# Designing an antibody against an ABM domain-containing protein

A glutamate near the end of a helix marks this site, with side chains from both antibody chains gathered around it. It belongs to an ABM domain-containing protein from the Terrabacteria group, of which the sequence below may be a single domain. The binder is an antibody Fv.

Target sequence: MEHVRIATYEIKKGSFQEIADVAKTGMLRTFQEQPGFIRYGLADLGDKTCLSLSLWETRHAADSSVPVAANWVREHMSDRVELRSSLIGDFAFNEGTLAKV

Starting design: VH: EVQLQESGPSLVKPSQTLSLTCSVTGDSLTIDYLSWIRKFPGNKLEYMGYIHYGDYTNYHPSLKSRISITRDTSKNQHYLQLSSVTTEDTATYYCANNYLAYWGEGTLVTVSA VL: DIVLTQSPATLSVTPGDSVSLSCRASQSVGDSLHWYQQKSHESPRLLIKYATERVSGIPSRFSGSGSGTDFTLSINSVETEDFGMYFCQQRLRGRWTFGGGTKLEIK

In silico complex, binder last:
């Protein structure tokens, strides 16, 4: 069973691409080291809003990712983004083609 | 700059609980993880586990039934407890922070009758 | 668990020699491979993080390369202070493991 964490952030400073570049080398590396990590993505939602999506093997791992993300953002992005929502859910299904993981 | 120092008894009897303290001085707000690592005779390193900023723990599976890592943020101290020790638990024990960037000096713990 | 195999186990060299230390992972660790030095009677010291990123204060004669499963620590012109143990470490998914180490010793 896969567990998803979805968070949205307001971009306060900088462009989405600048934030994404830092997240890809920093937040991804941090998440990759956590128990149960499956996948991480960051998406531009427009209107100075971005979506952080991560997938975890267990509910405990998903729960643990919240403070991990918060700490990383505090240390590396504190003046650039502000958290607006954070939700954790369980997939009823997560299907796709070979190009999707 | 952060500094780490392990403390606790250097001799523990089999079947007892090994209890160690890691004292953190300096900029403790930069600690994301506090890990315990041990080095066996023969220079083999074993990662034991960590406690994270939000009090989440992760333990090596071989130790999961015997290990507890806790902390007291008001004292800037972290604790290792390893129950039911045997002579195979004889090692130098280290605490280390944030992806093992800074290590304490280590403390030798001998398990002997 | 991901097994890290370091080779050689012991490397005997004369100061001034250039050397390469190998670490091979049993499965891909991406770039989450880190190198430590431990001299006699000292705690381990982080040299290289994320396969290639030298930590501040580490001499430029140390460099790291590789990704996935095959990694190398290179020391260009070994100095007498460099003798000791070298460990690789991977940190994927909470199952953090160390290699068995390479002892760098004077010939």

All structures and outcomes here are computed, and no experiment supports these judgments of binding. Numbering is sequential along each chain. Binder residues carry VH or VL, and the rest belong to the target, including that glutamate, Glu33. Each variant is made from, and compared with, the best design so far, called the parent.

## 1. VH p.Tyr33Leu and VL p.Tyr50Leu

VH Tyr33, in CDR-H1, lies against target Gln34 and hydrogen-bonds to it. VL Tyr50, in CDR-L2, rests on Arg29 and hydrogen-bonds to Glu33. Can leucines do their work?

Result: The predicted effect is negative, and no reliable binding pose emerges. Leucine offers neither a flat ring nor a hydroxyl, though we cannot tell which position feels the loss.

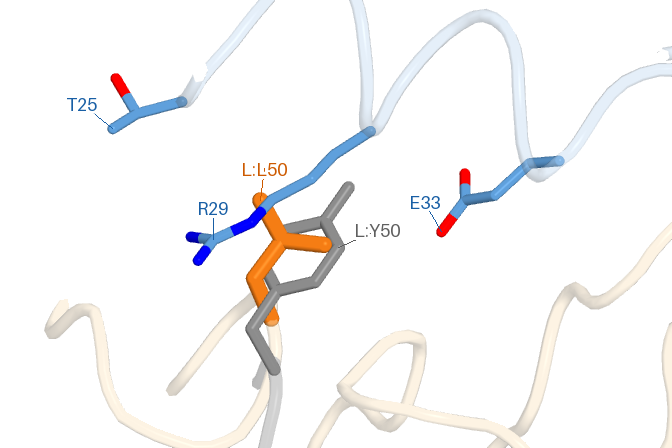
VL p.Tyr50Leu near target Arg29 and Glu33, with the old side chain gray, the new one orange and the target's residues blue. Here and below, any dashes link polar atoms that lie close in one sampled model; the text goes by what most predictions agree on, which may be fewer bonds.

## 2. VL p.Asp31Tyr and VL p.Gly94Ser

VL Asp31, in CDR-L1, forms a salt bridge with target Arg29. VL Gly94, in CDR-L3, hydrogen-bonds to Glu33, backbone to backbone. What happens when both grow?

Result: The pair has a negative predicted effect, leaving the antibody's placement uncertain. Tyrosine gives up the charge pairing and serine may crowd a close backbone approach; either could be responsible.

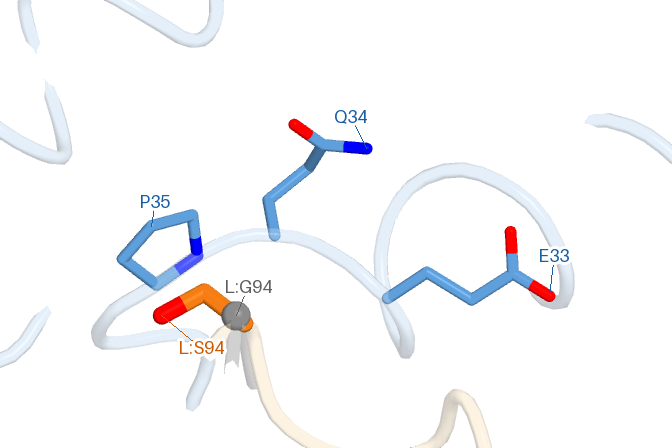
VL p.Gly94Ser, laid onto the parent's pose, near target Glu33, Gln34 and Pro35.

## 3. VL p.Gly94Leu

The bond from VL Gly94 to target Glu33 uses only main-chain atoms. Does the side chain matter, then?

Result: The predicted effect is negative, with no dependable pose. This lone substitution implicates the position directly. Glycine probably lets the loop approach closely, or adopt a backbone shape that other residues find costly.

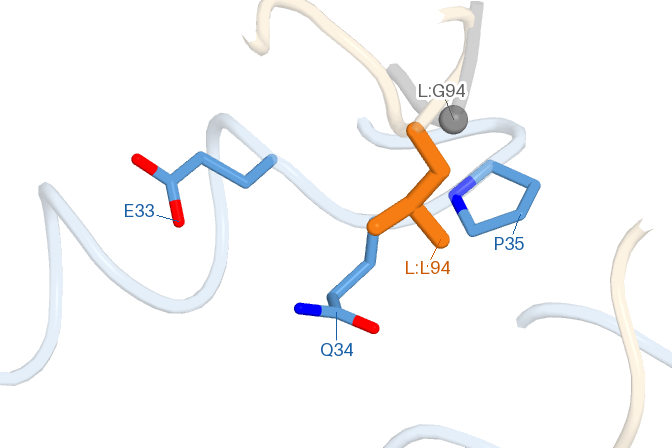
VL p.Gly94Leu, laid onto the parent's pose, beside target Glu33, Gln34 and Pro35.

## 4. VH p.Tyr53Phe and VL p.Tyr50Gly

VH Tyr53, in CDR-H2, leans on target Pro67, while VL Tyr50 engages Arg29 and Glu33. What if the first loses its hydroxyl and the second its whole side chain?

Result: In the prediction the effect is negative, and the complex cannot be placed with confidence. Stripping VL Tyr50 is the more drastic change and the likelier cause, but it is not tested alone.

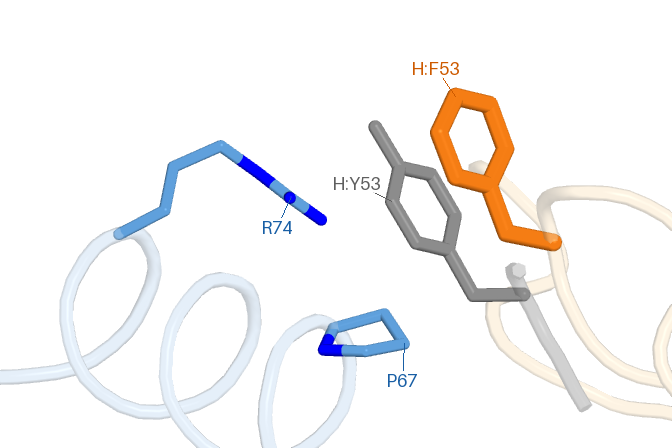
VH p.Tyr53Phe, laid onto the parent's pose, with target Pro67 and Arg74.

## 5. VH p.Tyr33Phe and VL p.Ser32Leu

VH Tyr33 hydrogen-bonds to target Gln34, and VL Ser32, in CDR-L1, to Glu33. What follows from removing both hydroxyls?

Result: The predicted effect is strongly positive, and this variant becomes the parent. VH Phe33 has no lasting target contact, while VL Leu32 settles against Arg29 and Gln32. Long polar side chains have nonpolar stems, and covering them may be worth more than serine's hydrogen bond. The two substitutions share the credit, since neither is isolated.

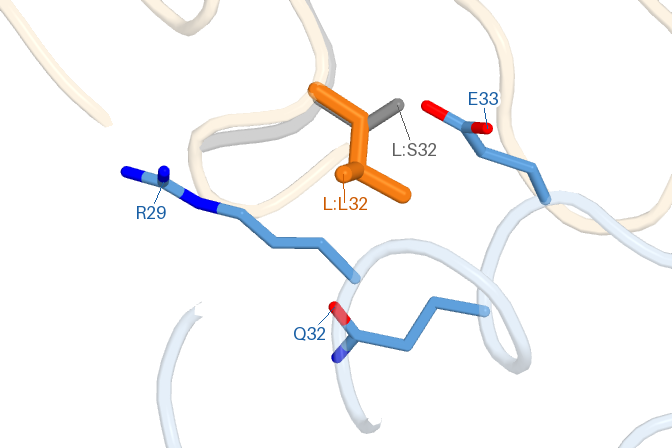
VL p.Ser32Leu among target Arg29, Gln32 and Glu33.

## 6. VL p.Arg93Thr

In the new parent, VL Arg93 of CDR-L3 makes a backbone-to-backbone hydrogen bond with target Gln32. It also bonds to the Phe37 backbone and forms a salt bridge with Glu57. Is a short polar residue enough?

Result: Threonine has a negative predicted effect. The backbone bond to Gln32 survives, but the links to Phe37 and Glu57 vanish, which suggests that arginine's reach and charge matter.

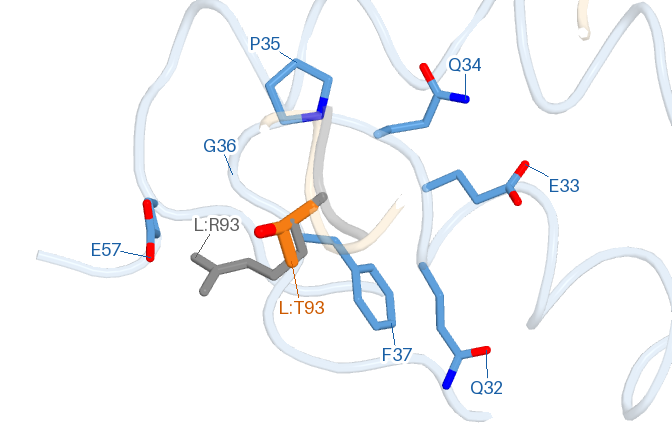
VL p.Arg93Thr with target Gln32, Phe37 and Glu57.

## 7. VH p.His52Asn, VH p.Ala101Asp and VL p.Leu32Val

VH His52, in CDR-H2, rests on target Val68, and VH Ala101, in CDR-H3, has no regular target contact. VL Leu32 covers Arg29 and Gln32. How do two smaller residues and an added charge fare?

Result: Together their predicted effect is strongly negative. VH Asn52 hydrogen-bonds to Ser64, including its backbone, while VH Tyr50 gains contact with Pro35 and VH Tyr53 with Val68. However, VL Val32 reaches only Gln32, and VH Asp101 finds no target partner. Lost packing on Arg29 or the new charge could outweigh the gains.

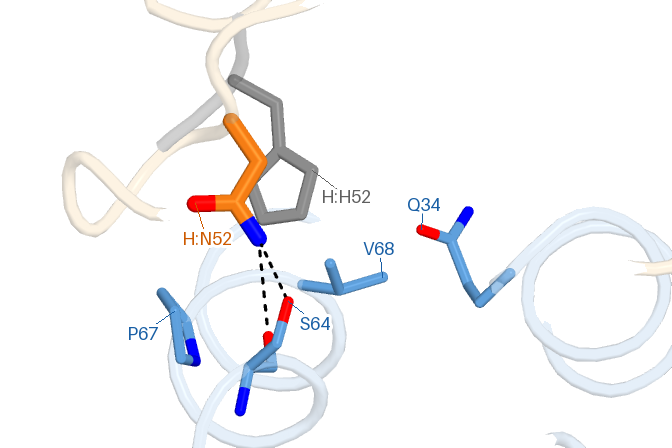
VH p.His52Asn near target Ser64, Pro67 and Val68.

## 8. VL p.Leu32Trp, VL p.His34Lys and VL p.Arg91Asn

VL Leu32 lies on target Arg29 and Gln32. VL His34, in CDR-L1, grazes Glu33, and VL Arg91, in CDR-L3, presses against it. Can the glutamate's surroundings be rebuilt this way?

Result: No trustworthy pose is found, and the predicted effect is strongly negative. Tryptophan may be too bulky, and lysine may not supply positive charge where arginine did, but the causes are entangled.

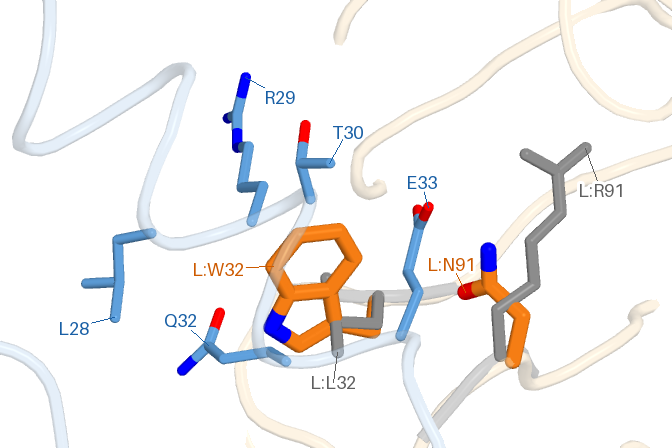
VL p.Leu32Trp and VL p.Arg91Asn, laid onto the parent's pose, near target Arg29, Gln32 and Glu33.

## 9. VL p.Leu92Trp, VL p.Arg93Lys and VL p.Gly94Val

In CDR-L3, VL Leu92 brushes target Gln32, VL Arg93 links Gln32, Phe37 and Glu57, and VL Gly94 bonds to the Glu33 backbone. What does changing all three do?

Result: The predicted effect is strongly negative, without a convincing pose. Variant 3 makes the loss of glycine a natural suspect, although the other substitutions may contribute.

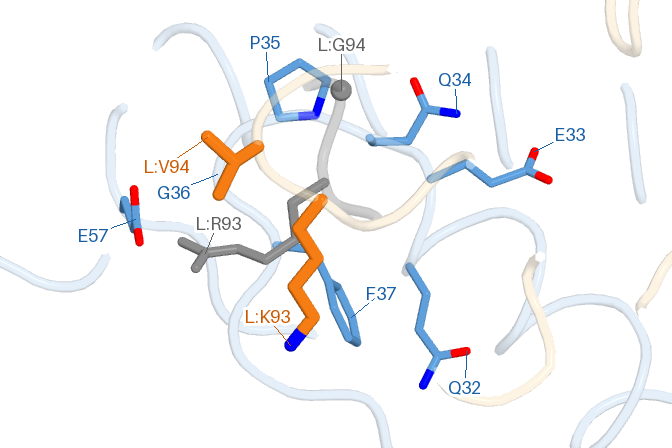
VL p.Arg93Lys and VL p.Gly94Val with target Gln32, Glu33, Phe37 and Glu57.

## 10. VH p.Tyr53Pro

In this parent, VH Tyr53 only skims target Pro67. What does the small, rigid ring of proline do in its place?

Result: The predicted effect is positive, so proline is carried forward. VH Pro53 nestles against Pro67 and Asn71, and neighboring VH His52 now packs against Ser64. A compact residue may let CDR-H2 sit closer to this helix, and proline may also steady the loop.

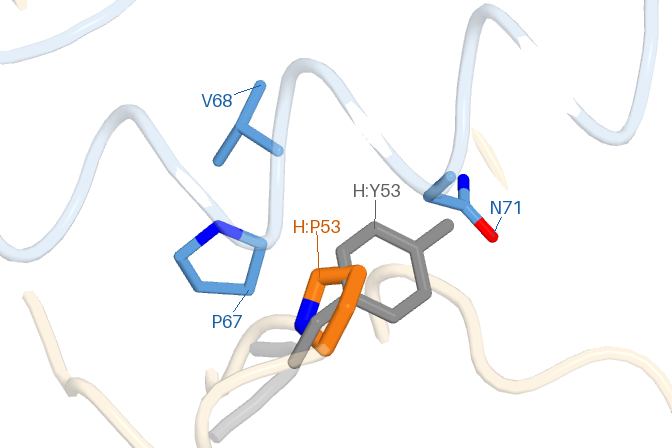
VH p.Tyr53Pro facing target Pro67, Val68 and Asn71.

## 11. VL p.Leu32Arg, VL p.Tyr50Phe and VL p.Arg91Gln

VL Leu32 and VL Tyr50 both touch target Arg29. VL Tyr50 also hydrogen-bonds to Glu33, with which VL Arg91 forms a salt bridge. Can the positive charge move to VL position 32 while the tyrosine sheds its hydroxyl?

Result: A strongly negative effect is predicted, and the pose becomes unreliable. The new arginine may repel target Arg29, while Glu33 loses its charged partner and a hydrogen-bond donor. No single substitution can be blamed.

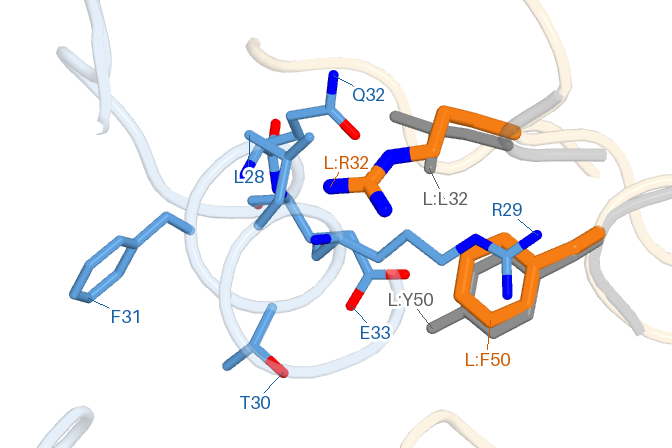
VL p.Leu32Arg and VL p.Tyr50Phe, laid onto the parent's pose, near target Arg29, Gln32 and Glu33.

## 12. VH p.Asn58Tyr

VH Asn58, in CDR-H2, sits against target Pro35. Aromatic rings often stack on proline; how does one fare here?

Result: The predicted effect is negative. VH Tyr58 still touches Pro35, and Glu33 gains a hydrogen bond from VL His34 and packing from VL Tyr50. VH Pro53, however, loses Asn71. The larger ring may shift the antibody, though these mixed changes do not clearly explain the outcome.

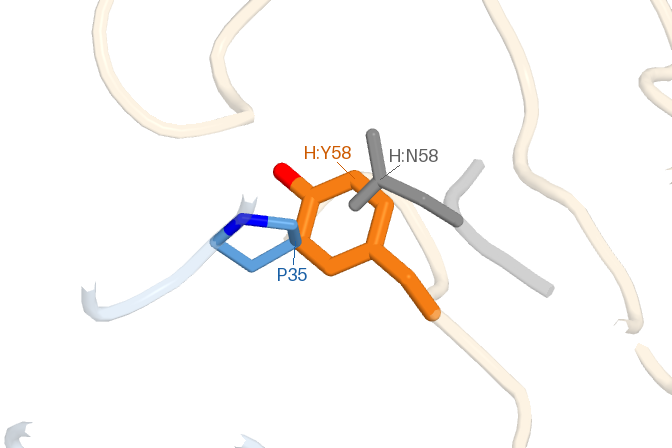
VH p.Asn58Tyr beside target Pro35.

## 13. VH p.Ile31Arg and VH p.Tyr99His

VH Ile31, in CDR-H1, lightly touches target Asn71 and Arg74. VH Tyr99, in CDR-H3, lies against Glu33. What do arginine and histidine bring?

Result: The predicted effect is essentially neutral, and the parent stays. VH Arg31 bonds to Asn71 through its backbone and lies along Arg74, while VH His99 hydrogen-bonds to Glu33. The closeness of like charges, and VH Pro53 losing Pro67, may offset these gains.

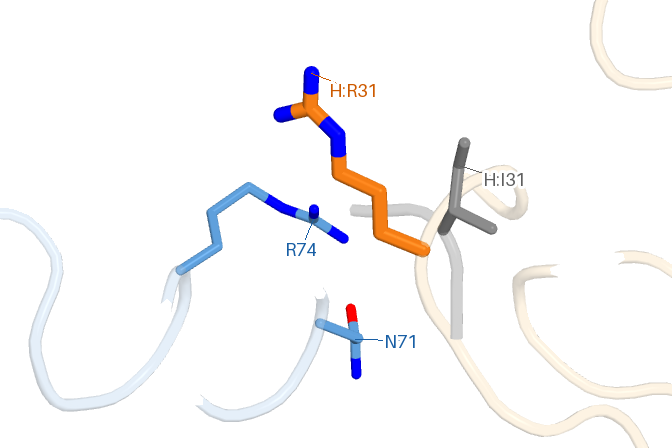
VH p.Ile31Arg with target Asn71 and Arg74.

## 14. VH p.Asn58Asp and VL p.Gly94Arg

VH Asn58 touches target Pro35, and VL Gly94 bonds to the Glu33 backbone. How are charges received at these positions?

Result: Their predicted effect is strongly negative, and no credible pose remains. Aspartate may be poorly suited to the nonpolar proline, and the outcome again fits a need for glycine at VL position 94.

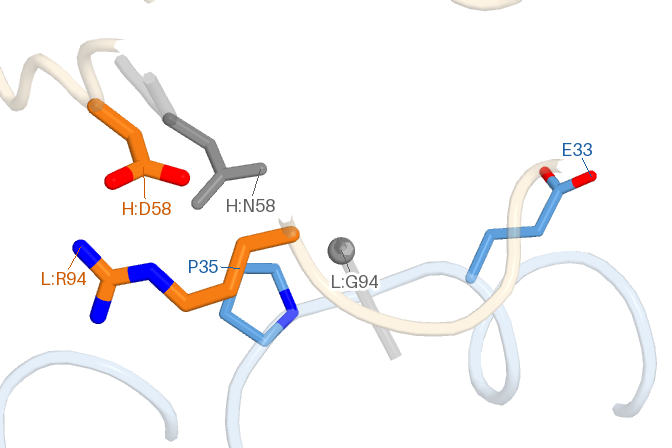
VL p.Gly94Arg and VH p.Asn58Asp near target Glu33 and Pro35.

## 15. VH p.Tyr99His

VH Tyr99 rests on target Glu33. What does histidine do here without the accompanying arginine of variant 13?

Result: The predicted effect is negligible, so tyrosine stays. VH His99 now merely grazes Thr30, suggesting that this position's contact with Glu33 contributes little. Since variant 13 is also neutral, VH Arg31 apparently adds little in that setting.

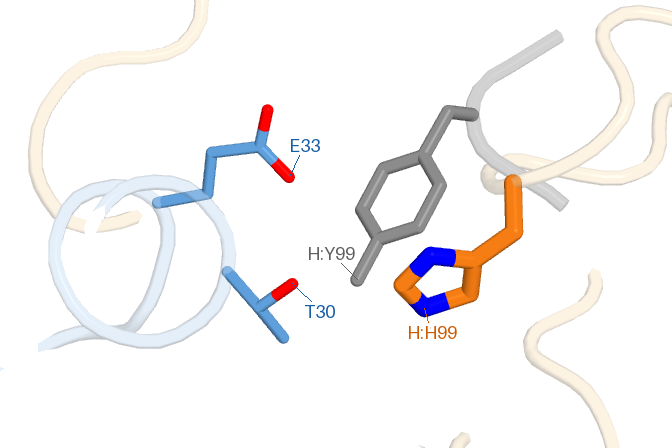
VH p.Tyr99His near target Thr30 and Glu33.

## 16. VH p.Ile31Arg, VH p.Tyr50Ser and VH p.His52Asn

VH Ile31 brushes target Asn71 and Arg74. In CDR-H2, VH Tyr50 hydrogen-bonds to Gln34, while VH His52 bonds to the Ser64 backbone and touches Ser64 and Val68. How does this combination compare?

Result: The predicted effect is positive, and all three substitutions are kept. VH Arg31 again engages Asn71 and Arg74, VH Asn52 keeps the Ser64 backbone bond and the Val68 contact, and VH Ser50 makes no persistent contact. Glu33 gains a hydrogen bond from VL His34, while VL Tyr50 trades its bond to Glu33 for packing. VH Pro53 loses Pro67.

Smaller CDR-H2 residues may let the antibody settle differently, but no substitution can claim the gain alone. VH Asn52 also appears in variant 7, so its companions evidently matter.

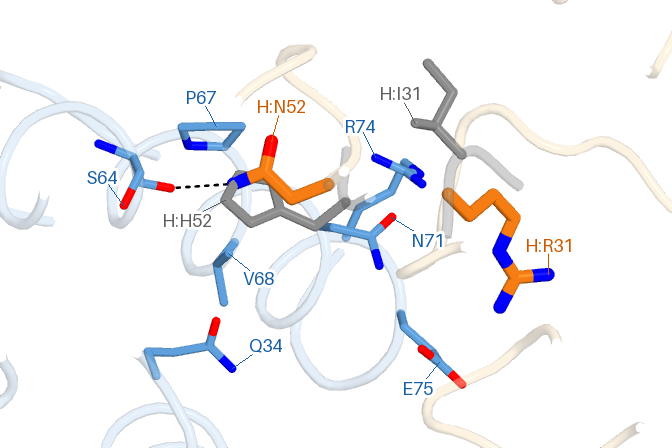
VH p.His52Asn and VH p.Ile31Arg with target Ser64, Val68, Asn71 and Arg74.

## What this target wants from a binder

Variant 16 is the best design overall, with a confidently modelled interface that is predicted to be far better than the starting one. It carries VL p.Ser32Leu and, in VH, p.Ile31Arg, p.Tyr33Phe, p.Tyr50Ser, p.His52Asn and p.Tyr53Pro.

Final design: VH: EVQLQESGPSLVKPSQTLSLTCSVTGDSLTRDFLSWIRKFPGNKLEYMGSINPGDYTNYHPSLKSRISITRDTSKNQHYLQLSSVTTEDTATYYCANNYLAYWGEGTLVTVSA VL: DIVLTQSPATLSVTPGDSVSLSCRASQSVGDLLHWYQQKSHESPRLLIKYATERVSGIPSRFSGSGSGTDFTLSINSVETEDFGMYFCQQRLRGRWTFGGGTKLEIK

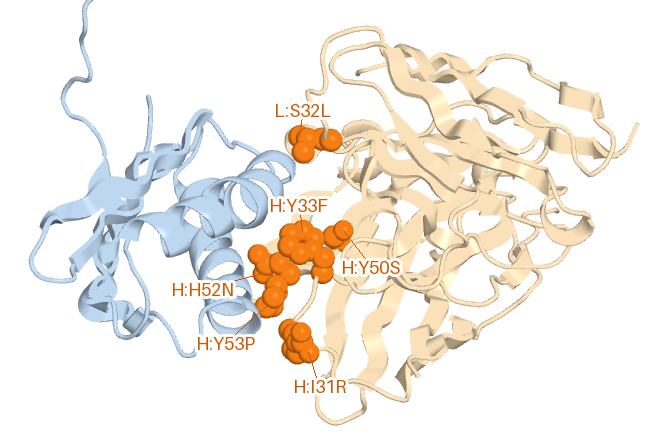
The whole final complex, with the target pale blue, the binder pale orange and the side chains that differ from the start as orange spheres.

The predictions favor a light chain that encloses target Glu33, using the charge of VL Arg91, hydrogen bonds from VL His34 and VL Trp96, and the backbone of VL Gly94. Around Arg29, they favor the acidic VL Asp31 and VL Glu53, the ring of VL Tyr50 and the medium-sized, nonpolar VL Leu32. VL Arg93 supplies the long, basic side chain that reaches Phe37 and Glu57. Among these, only VL Arg93 and VL Gly94 are tested by single substitutions.

In the heavy chain, the predictions favor compact residues: VH Pro53 and VH Asn52 against the helix bearing Ser64 to Asn71, and VH Asn58 against Pro35. The untested VH Tyr56 spreads over His60, Asp63, Ser64 and Pro67. Hydrogen bonds to Gln34 appear dispensable, and VH position 99 accepts tyrosine or histidine.

The predictions argue against any side chain at VL position 94, a short one at VL position 93 and a bulky ring at VH position 58. Less certainly, they warn against combinations that remove VL Tyr50, VL Leu32 or VL Arg91.